The target was a riboflavin biosynthesis protein from Eubacteriales.

Target sequence: MQVIFNNANSHRLNEPVAVALGTFDGLHKGHQALIHCLNEIKYRYKCSAMVYTFERHPLNFLLPDNPPPQIMNLNKKILEFHRLGVDLLVLNNFDENFARTTPRDFVDKLLLYKYDIRYVVVGYNYRFGYKAEGDVQLLQKIGSERGFSVIVLPPYKVNGEVVSSSLIRTLIQKGQVFKAARLLGRYYSISGKVVSGAGRGKKLGYPTANLDIGSKNVVIPRFGVYLTKWETGGKRLWGVTNVGTNPTFNEKGIHIETHFWDFHGELYGHRMRIDFVKYIRDEIRFASVHELTDQLERDVHTAKNLVYNVCKV

Starting minibinder: MKEKYEKFEELFFIFKQIYIEMEEILDKMYEKFRDDEEGRRLYVNGLDFLMKFEEFFEEILEEIYQ

Predicted starting complex, target first:
Amino acid sequence: MQVIFNNANSHRLNEPVAVALGTFDGLHKGHQALIHCLNEIKYRYKCSAMVYTFERHPLNFLLPDNPPPQIMNLNKKILEFHRLGVDLLVLNNFDENFARTTPRDFVDKLLLYKYDIRYVVVGYNYRFGYKAEGDVQLLQKIGSERGFSVIVLPPYKVNGEVVSSSLIRTLIQKGQVFKAARLLGRYYSISGKVVSGAGRGKKLGYPTANLDIGSKNVVIPRFGVYLTKWETGGKRLWGVTNVGTNPTFNEKGIHIETHFWDFHGELYGHRMRIDFVKYIRDEIRFASVHELTDQLERDVHTAKNLVYNVCKV
Amino acid sequence: MKEKYEKFEELFFIFKQIYIEMEEILDKMYEKFRDDEEGRRLYVNGLDFLMKFEEFFEEILEEIYQ
């Protein structure tokens, strides 16, 4: 796959392309359907599969004080486009000049001037150009005038619900990580480095890993306890993970502490990506070590039963 | 299958740790140099290397399970 950071001085590409347009925020099942459609066109009509998207979500420019938390970082997004069979990935910077581009200038000057576009693939709700004035109907009209075909995908539904990045973000923030995973086509994950922490569980025979996510603006699940899994490269480990507040007020103040009940060894200094499988309960404040230990035992028991149901023996 | 996993478990763990560290390095490179044309080019080269590393790891897994 060729990755192109698009700028005003980018060279014209002369190969015929089919292009998918969008933000592809989180690369959920609806986005995967767009890429599958793009690949069907590539095979049938002997053209390259192109994705035309952004380096950063446009709301990072439009809402700089409150940008949307990330479902998926840029590295993973690029790697996933490669796995999905994309040939050309065009990454734009959404700046003031891009934001002020009219719908017709977007098509003529940003797309057709640089690329030999034969097919355009978009979702039903696609908007483009200044103040989102361009819609699918205008895109189809311009395509008729300029000689490219527009394929419009219907809403992608899972169990009657329309899949969207906004819905997925809301589900994760409400702790509904299992439902979010069905819309994503994968579990929501958080990555970080294992660091030393308060470690109350360690002293009680339940060694825990404290995950440092740094200053990353990722979607934080509802505070509480979760069934989680960790793919170590050779095996899958299951655990319980607490998401809550750090007593200190610095940084984001997010505390992520996990215990993998079948892991033997030292986790300190390793990196991990934790998959959030299912919400178990809200946080509890404990008055004694005995109460904490009893609750951890119940949490592990509950999580083991959930693993059985998830694996469907 | 479980027996093969146990035999090569440490190798797969090491590969995964290297992969995740490289992802973190590339995230930092992008954030630091995203406004620099040469920095963007080096970032893309690093992603290309990471894609090849992942393919190599997948080939090792396939050889072990075939």

Every structure here was computed rather than measured, and every effect on binding is a prediction drawn from the modelled interface.

## Step 1: Positions 12 and 24

The swaps F12Y and E24K were predicted to weaken binding sharply, and the complex could no longer be modelled with confidence. In the binder's second helix, F12 had rested against target G233 and G234, while E24 had formed salt bridges with target K216 and R271. Lysine brought a positive charge to those positive neighbours, a plausible source of trouble, though the added hydroxyl at 12 may also have mattered. The starting design remained the parent sequence.

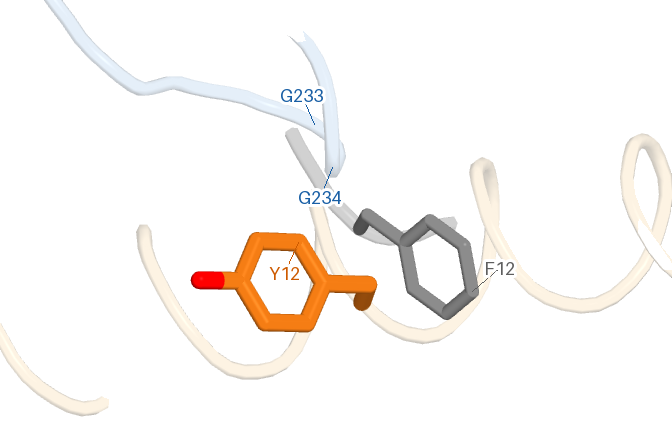
F12Y beside target G233 and G234, with the old side chain gray, the new one orange and target residues blue. Throughout, dashed lines are the polar contacts of just the one model drawn; a bond that most other predictions lack is treated as absent in the text.

## Step 2: The same pair again

F12L with E24D was predicted to strengthen binding. The smaller leucine still touched target G233, and aspartate kept the salt bridges to target K216 and R271. Elsewhere, binder Y65 gained a hydrogen bond to the target backbone at G234. Shorter side chains of similar chemistry may have let the helix settle better, but neither swap could be credited alone. Both entered the parent sequence.

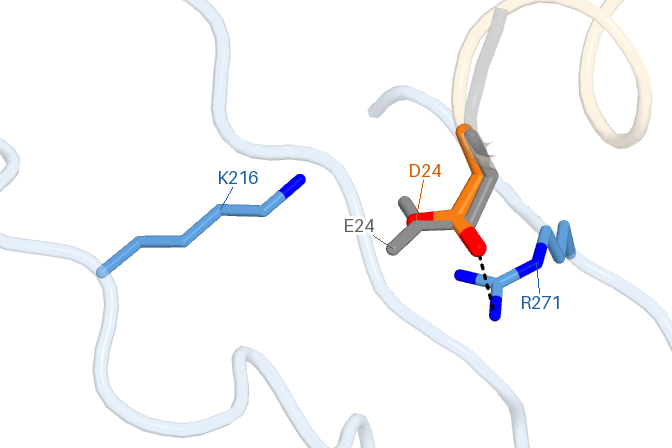
E24D with target K216 and R271.

## Step 3: Positions 16 and 55

Predicted binding weakened with K16Q and E55D. Binder K16 had packed against target T232 and G233, close to the like charge of R273. Glutamine removed that repulsion and hydrogen-bonded to T232 and the backbone of E231. On the binder's third helix, D55 hydrogen-bonded to target H82, which glutamate had only grazed. Binder M51 reached target M1, while binder F57 lost touch with target G233. These mostly attractive changes did not explain the decline, and both swaps were dropped.

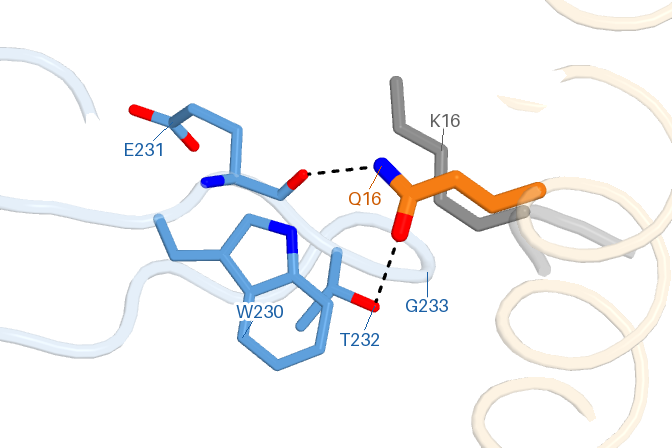
K16Q with target W230, E231, T232 and G233.

## Step 4: Positions 9, 30 and 54

Together, E9Y, Y30F and E54L were predicted to weaken binding. The binder's new Y9 lay against target G234 and K235. F30 still packed against target F5 and L74 but lacked the hydroxyl that had bonded to target E55, which now paired with binder R34. L54 traded a salt bridge with target R83 for nonpolar contact with L79. The lost polar bonds may have outweighed the added packing, and the parent sequence stayed as it was.

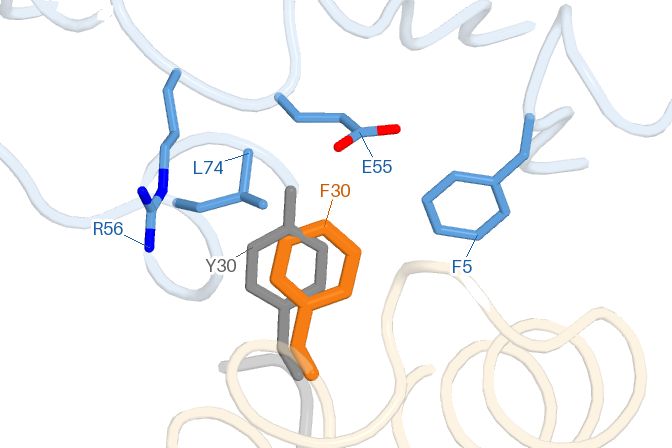
Y30F with target F5, E55, R56 and L74.

## Step 5: Positions 27, 43 and 47

D27W, Y43I and L47N were predicted to weaken binding severely, leaving no reliable model of the complex. Binder Y43 had packed against target F5, L74, N75 and I78 and hydrogen-bonded to N75, with binder L47 alongside on N75 and I78. Losing the ring and making its neighbour polar probably disrupted this largely hydrophobic patch. Tryptophan also added bulk where binder D27 had only brushed the target. None was kept.

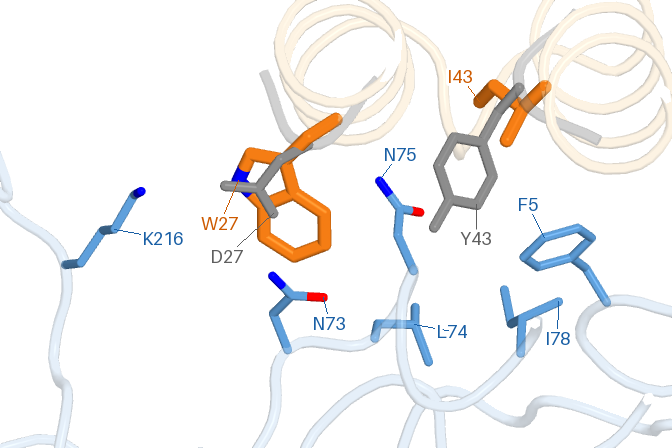
D27W and Y43I with target F5, N73, L74, N75, I78 and K216.

## Step 6: Positions 17, 20 and 54

The combination of Q17Y, I20W and E54Y brought a large predicted weakening of binding, with no trustworthy arrangement of the chains. Binder Q17 had packed against target H270 and hydrogen-bonded to the backbone of R271, while binder I20 leaned on R271. Aromatic rings may have been too bulky there, and tyrosine at 54 could not preserve the salt bridge to target R83. All were discarded.

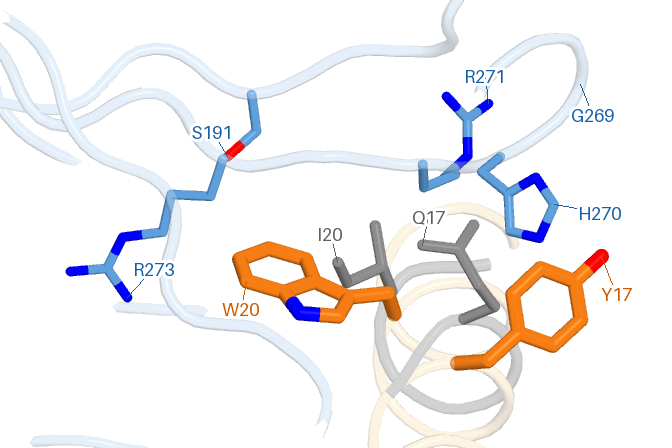
I20W and Q17Y near target G269, H270, R271 and R273.

## Step 7: Positions 16 and 26

With K16M and L26N, binding was predicted to weaken greatly, and the binder could not be placed reliably. Methionine removed the charge from the side chain lying on target T232 and G233. Binder L26 had hardly reached target N75, so lost contact was an unlikely explanation there. Asparagine favors helices less than leucine does and might have unsettled the binder itself. Neither swap was retained.

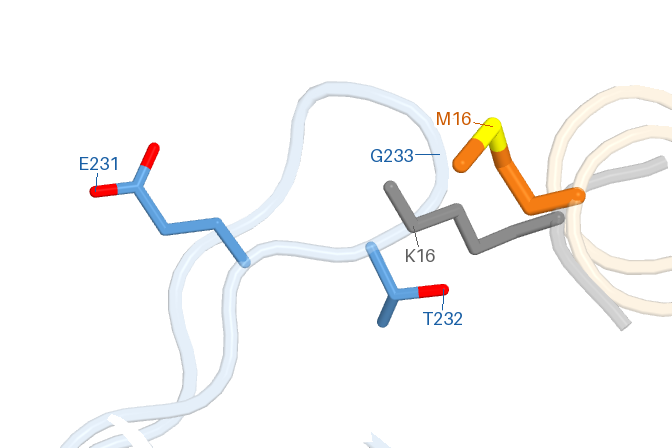
K16M with target E231, T232 and G233.

## Step 8: Positions 21, 23 and 30

E21F, E23D and Y30W were predicted to weaken binding drastically, and no dependable complex emerged. In the parent sequence, E21 and E23 had formed salt bridges with target R271 and R273, respectively. Phenylalanine removed one of those charges, and aspartate shortened the reach of the other. Tryptophan may also have been too large for the place binder Y30 occupied against target F5 and L74. The set was dropped.

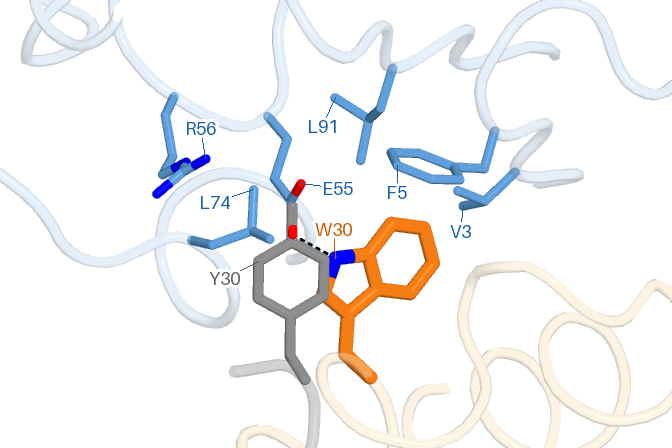
Y30W with target F5, E55, R56 and L74.

## Step 9: Positions 23 and 30

Pairing E23D with Y30F left predicted binding essentially unchanged. Binder D23 gave up the salt bridge to target R273 but added a hydrogen bond to N75 alongside the existing backbone one. F30 again kept its packing and lost its bond to target E55, which binder R34 engaged instead. Binder Y65 lost its bond to target G234. The pair was not adopted, but its tolerance suggested that E21F or Y30W had caused more of the damage in step 8.

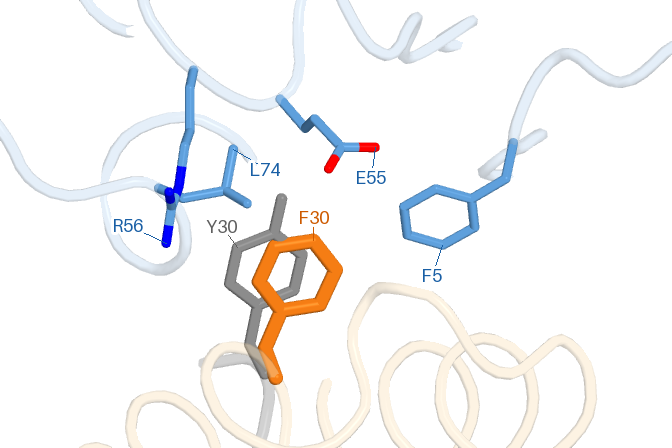
Y30F with target F5, E55, R56 and L74.

## Step 10: Positions 9 and 47

E9Y and L47M were predicted to strengthen binding. Binder E9 had by then barely reached target K235, whereas tyrosine packed against both G234 and K235. Glycine leaves the backbone exposed, which can suit a flat ring. The flexible M47 kept leucine's contacts with target N75 and I78 and extended to L79. Binder Q17 also gained a hydrogen bond to target H270, and binder M51 touched target M1. Both swaps joined the parent sequence. Since E9Y and Y30F had each now appeared without a net loss, E54L became the likeliest suspect in step 4.

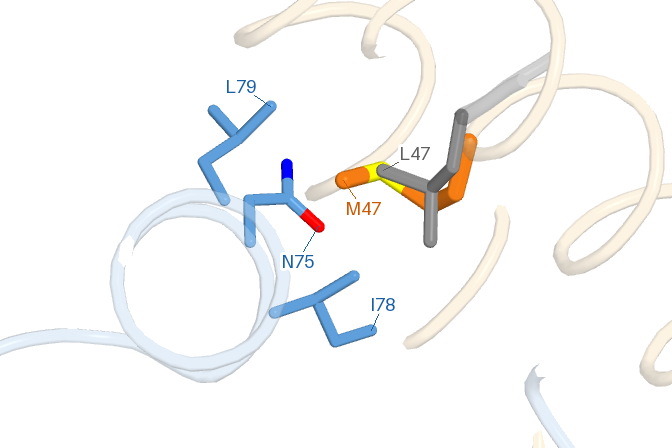
L47M with target N75, I78 and L79.

## Step 11: Positions 40 and 50

A steep weakening of binding was predicted for R40N with L50A, and the binder's placement became uncertain. Binder R40 had both packed against target F5 and formed a salt bridge with target E55, a double role poorly suited to short, neutral asparagine. Alanine removed most of the side chain that had touched target L79. Either loss could have mattered, and both swaps were rejected.

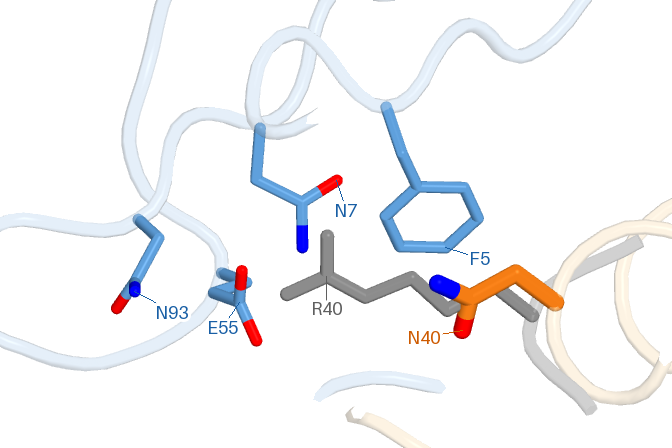
R40N with target F5, N7, E55 and N93.

## Step 12: Positions 16, 55 and 57

K16Q, E55D and F57Y were predicted to weaken binding. Binder Q16 again hydrogen-bonded to target E231 and T232, and binder D55 added packing to its bond with target H82. At binder position 57, packing against target G233 gave way to a hydrogen bond to its backbone. Binder Y65 bonded there too, while binder Y9 shifted from target G234 to G233. As in step 3, new hydrogen bonds brought no predicted benefit, perhaps because polar groups must shed water to form them. The parent sequence stood.

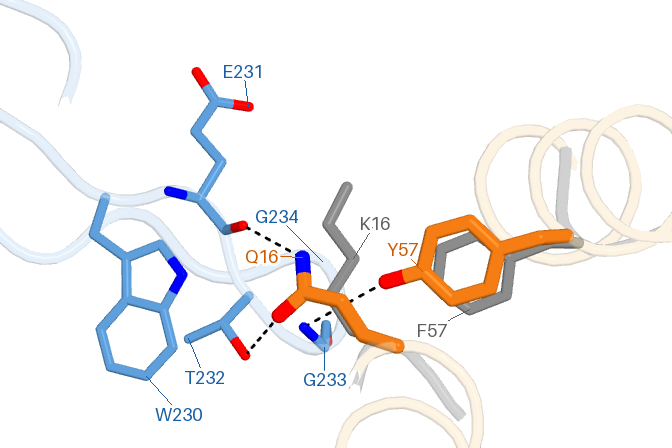
K16Q and F57Y with target E231, T232, G233 and G234.

## Step 13: Positions 16, 21 and 30

For K16R, E21K and Y30L, the prediction was much weaker binding. Binder R16 lost lysine's packing on target T232 and G233 and sat near the positive K76 and R273. Binder K21 scarcely touched target R271, against which glutamate had packed. L30 lost both the contact with target L74 and the hydrogen bond to target E55, and binder Y9 slipped off target G234. Poorer packing and charge repulsion probably combined, and nothing was carried forward.

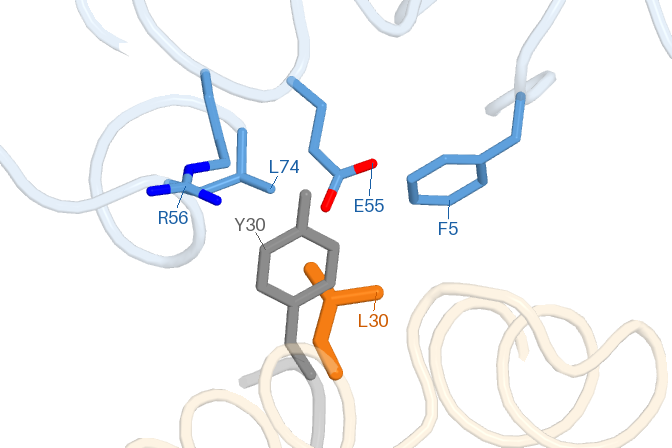
Y30L with target F5, E55, R56 and L74.

## Step 14: Positions 34 and 54

R34K and E54I were predicted to weaken binding heavily, with no convincing complex. R34, in a binder loop, had packed against target R56 despite their like charges. Arginines can stack their flat ends, which lysine cannot mimic. Isoleucine removed the acid that paired with target R83. Every replacement of binder E54 had now accompanied a predicted loss, although none was tested alone. Both swaps were set aside.

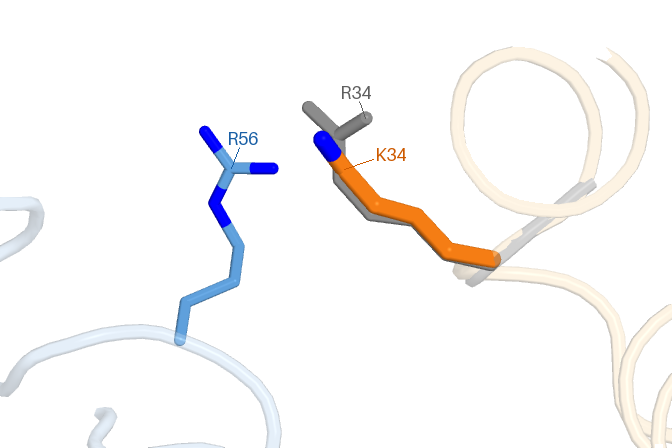
R34K beside target R56.

## Step 15: Positions 23, 48 and 55

Binding was predicted to strengthen with E23D, D48Y and E55D. Binder D48 had only skimmed target M1, but tyrosine packed against V3 and hydrogen-bonded to its backbone. Binder D23 again exchanged the target R273 salt bridge for further hydrogen bonding with N75, and binder D55 packed against target H82 while keeping its hydrogen bond. The tyrosine was an appealing explanation, though it was never isolated. All three entered the parent sequence. The presence of E55D here also pointed toward K16Q as the liability in steps 3 and 12.

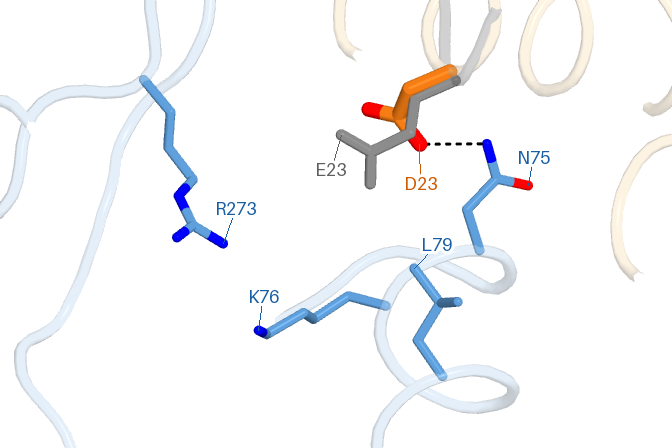
E23D with target N75, K76, L79 and R273.

## Step 16: Positions 21 and 65

E21Y with Y65D made no appreciable difference to predicted binding. Binder Y21 lost the salt bridge to target R271 but still packed against it and hydrogen-bonded to the backbone of G269. Binder D65 made the opposite trade, replacing packing and a backbone hydrogen bond at target R236 with a salt bridge. The exchanges may have cancelled, or both may have been harmless. Neither was kept.

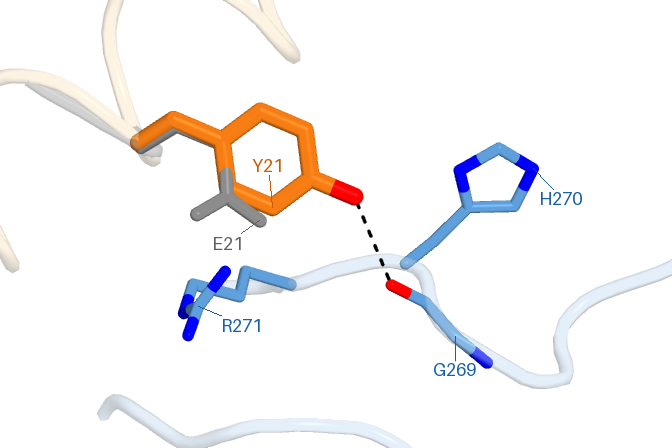
E21Y with target G269, H270 and R271.

## Step 17: Positions 21 and 37

E21R and E37D were predicted to weaken binding substantially. Binder R21 lost the salt bridge and packing with target R271, and binder F13 lost contact with target F263. Binder position 37 barely reached target N7 before or after, making position 21 the likelier cause. Since tyrosine had been tolerated there, repulsion and lost packing seemed a better explanation than the missing salt bridge alone. The swaps were discarded.

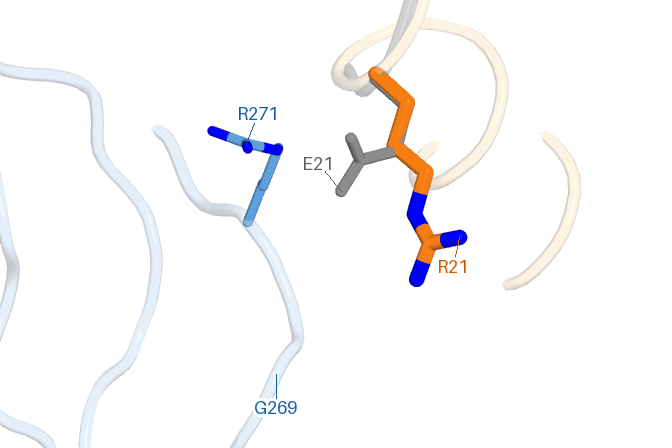
E21R with target G269 and R271.

## What the target wants

The best design came from step 15 and carried E9Y, F12L, E23D, E24D, L47M, D48Y and E55D. Its interface was modelled confidently, and it was predicted to bind far more strongly than the start.

Final minibinder: MKEKYEKFYELLFIFKQIYIEMDDILDKMYEKFRDDEEGRRLYVNGMYFLMKFEDFFEEILEEIYQ

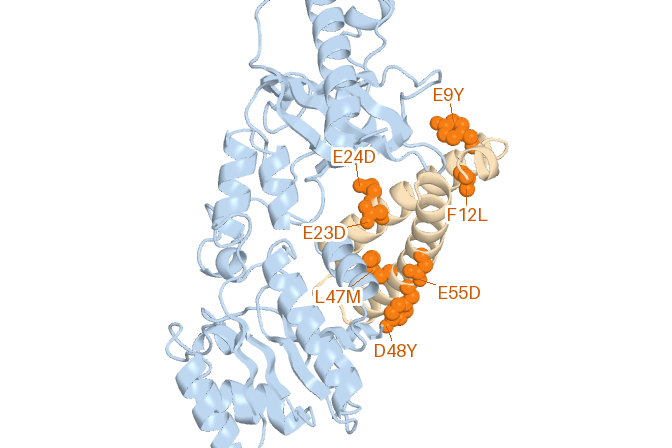
The final complex, with the target pale blue, the binder pale orange and side chains that differ from the start as orange spheres.

The predictions favored broad packing over the target surface formed by V3, F5, L74, I78 and L79. The binder supplied tyrosine or phenylalanine at 30, tyrosines at 43 and 48, valine at 44 and methionine at 47. Around target T232 to K235, the favored binder residues were tyrosine at 9, leucine at 12, lysine at 16 and phenylalanine at 57. Binder F13, never varied, packed nearby against target W230, F263 and H270.

Near target K216 and R271, the predictions favored aspartate at binder 24 and glutamate or tyrosine at 21. The best design also retained binder Q17, I20 and R40, with aspartates at 23 and 55 hydrogen-bonding to target N75 and H82. Binder E54 seemed worth keeping, although its salt bridge was absent from the final model.

Because swaps always came in groups, the warnings remained inferences. The predictions argued against positive charges at binder 21 or 24, large rings at 17 and 20, tryptophan or leucine at 30, replacing K16, and shrinking the side chains at 40, 43 or 50.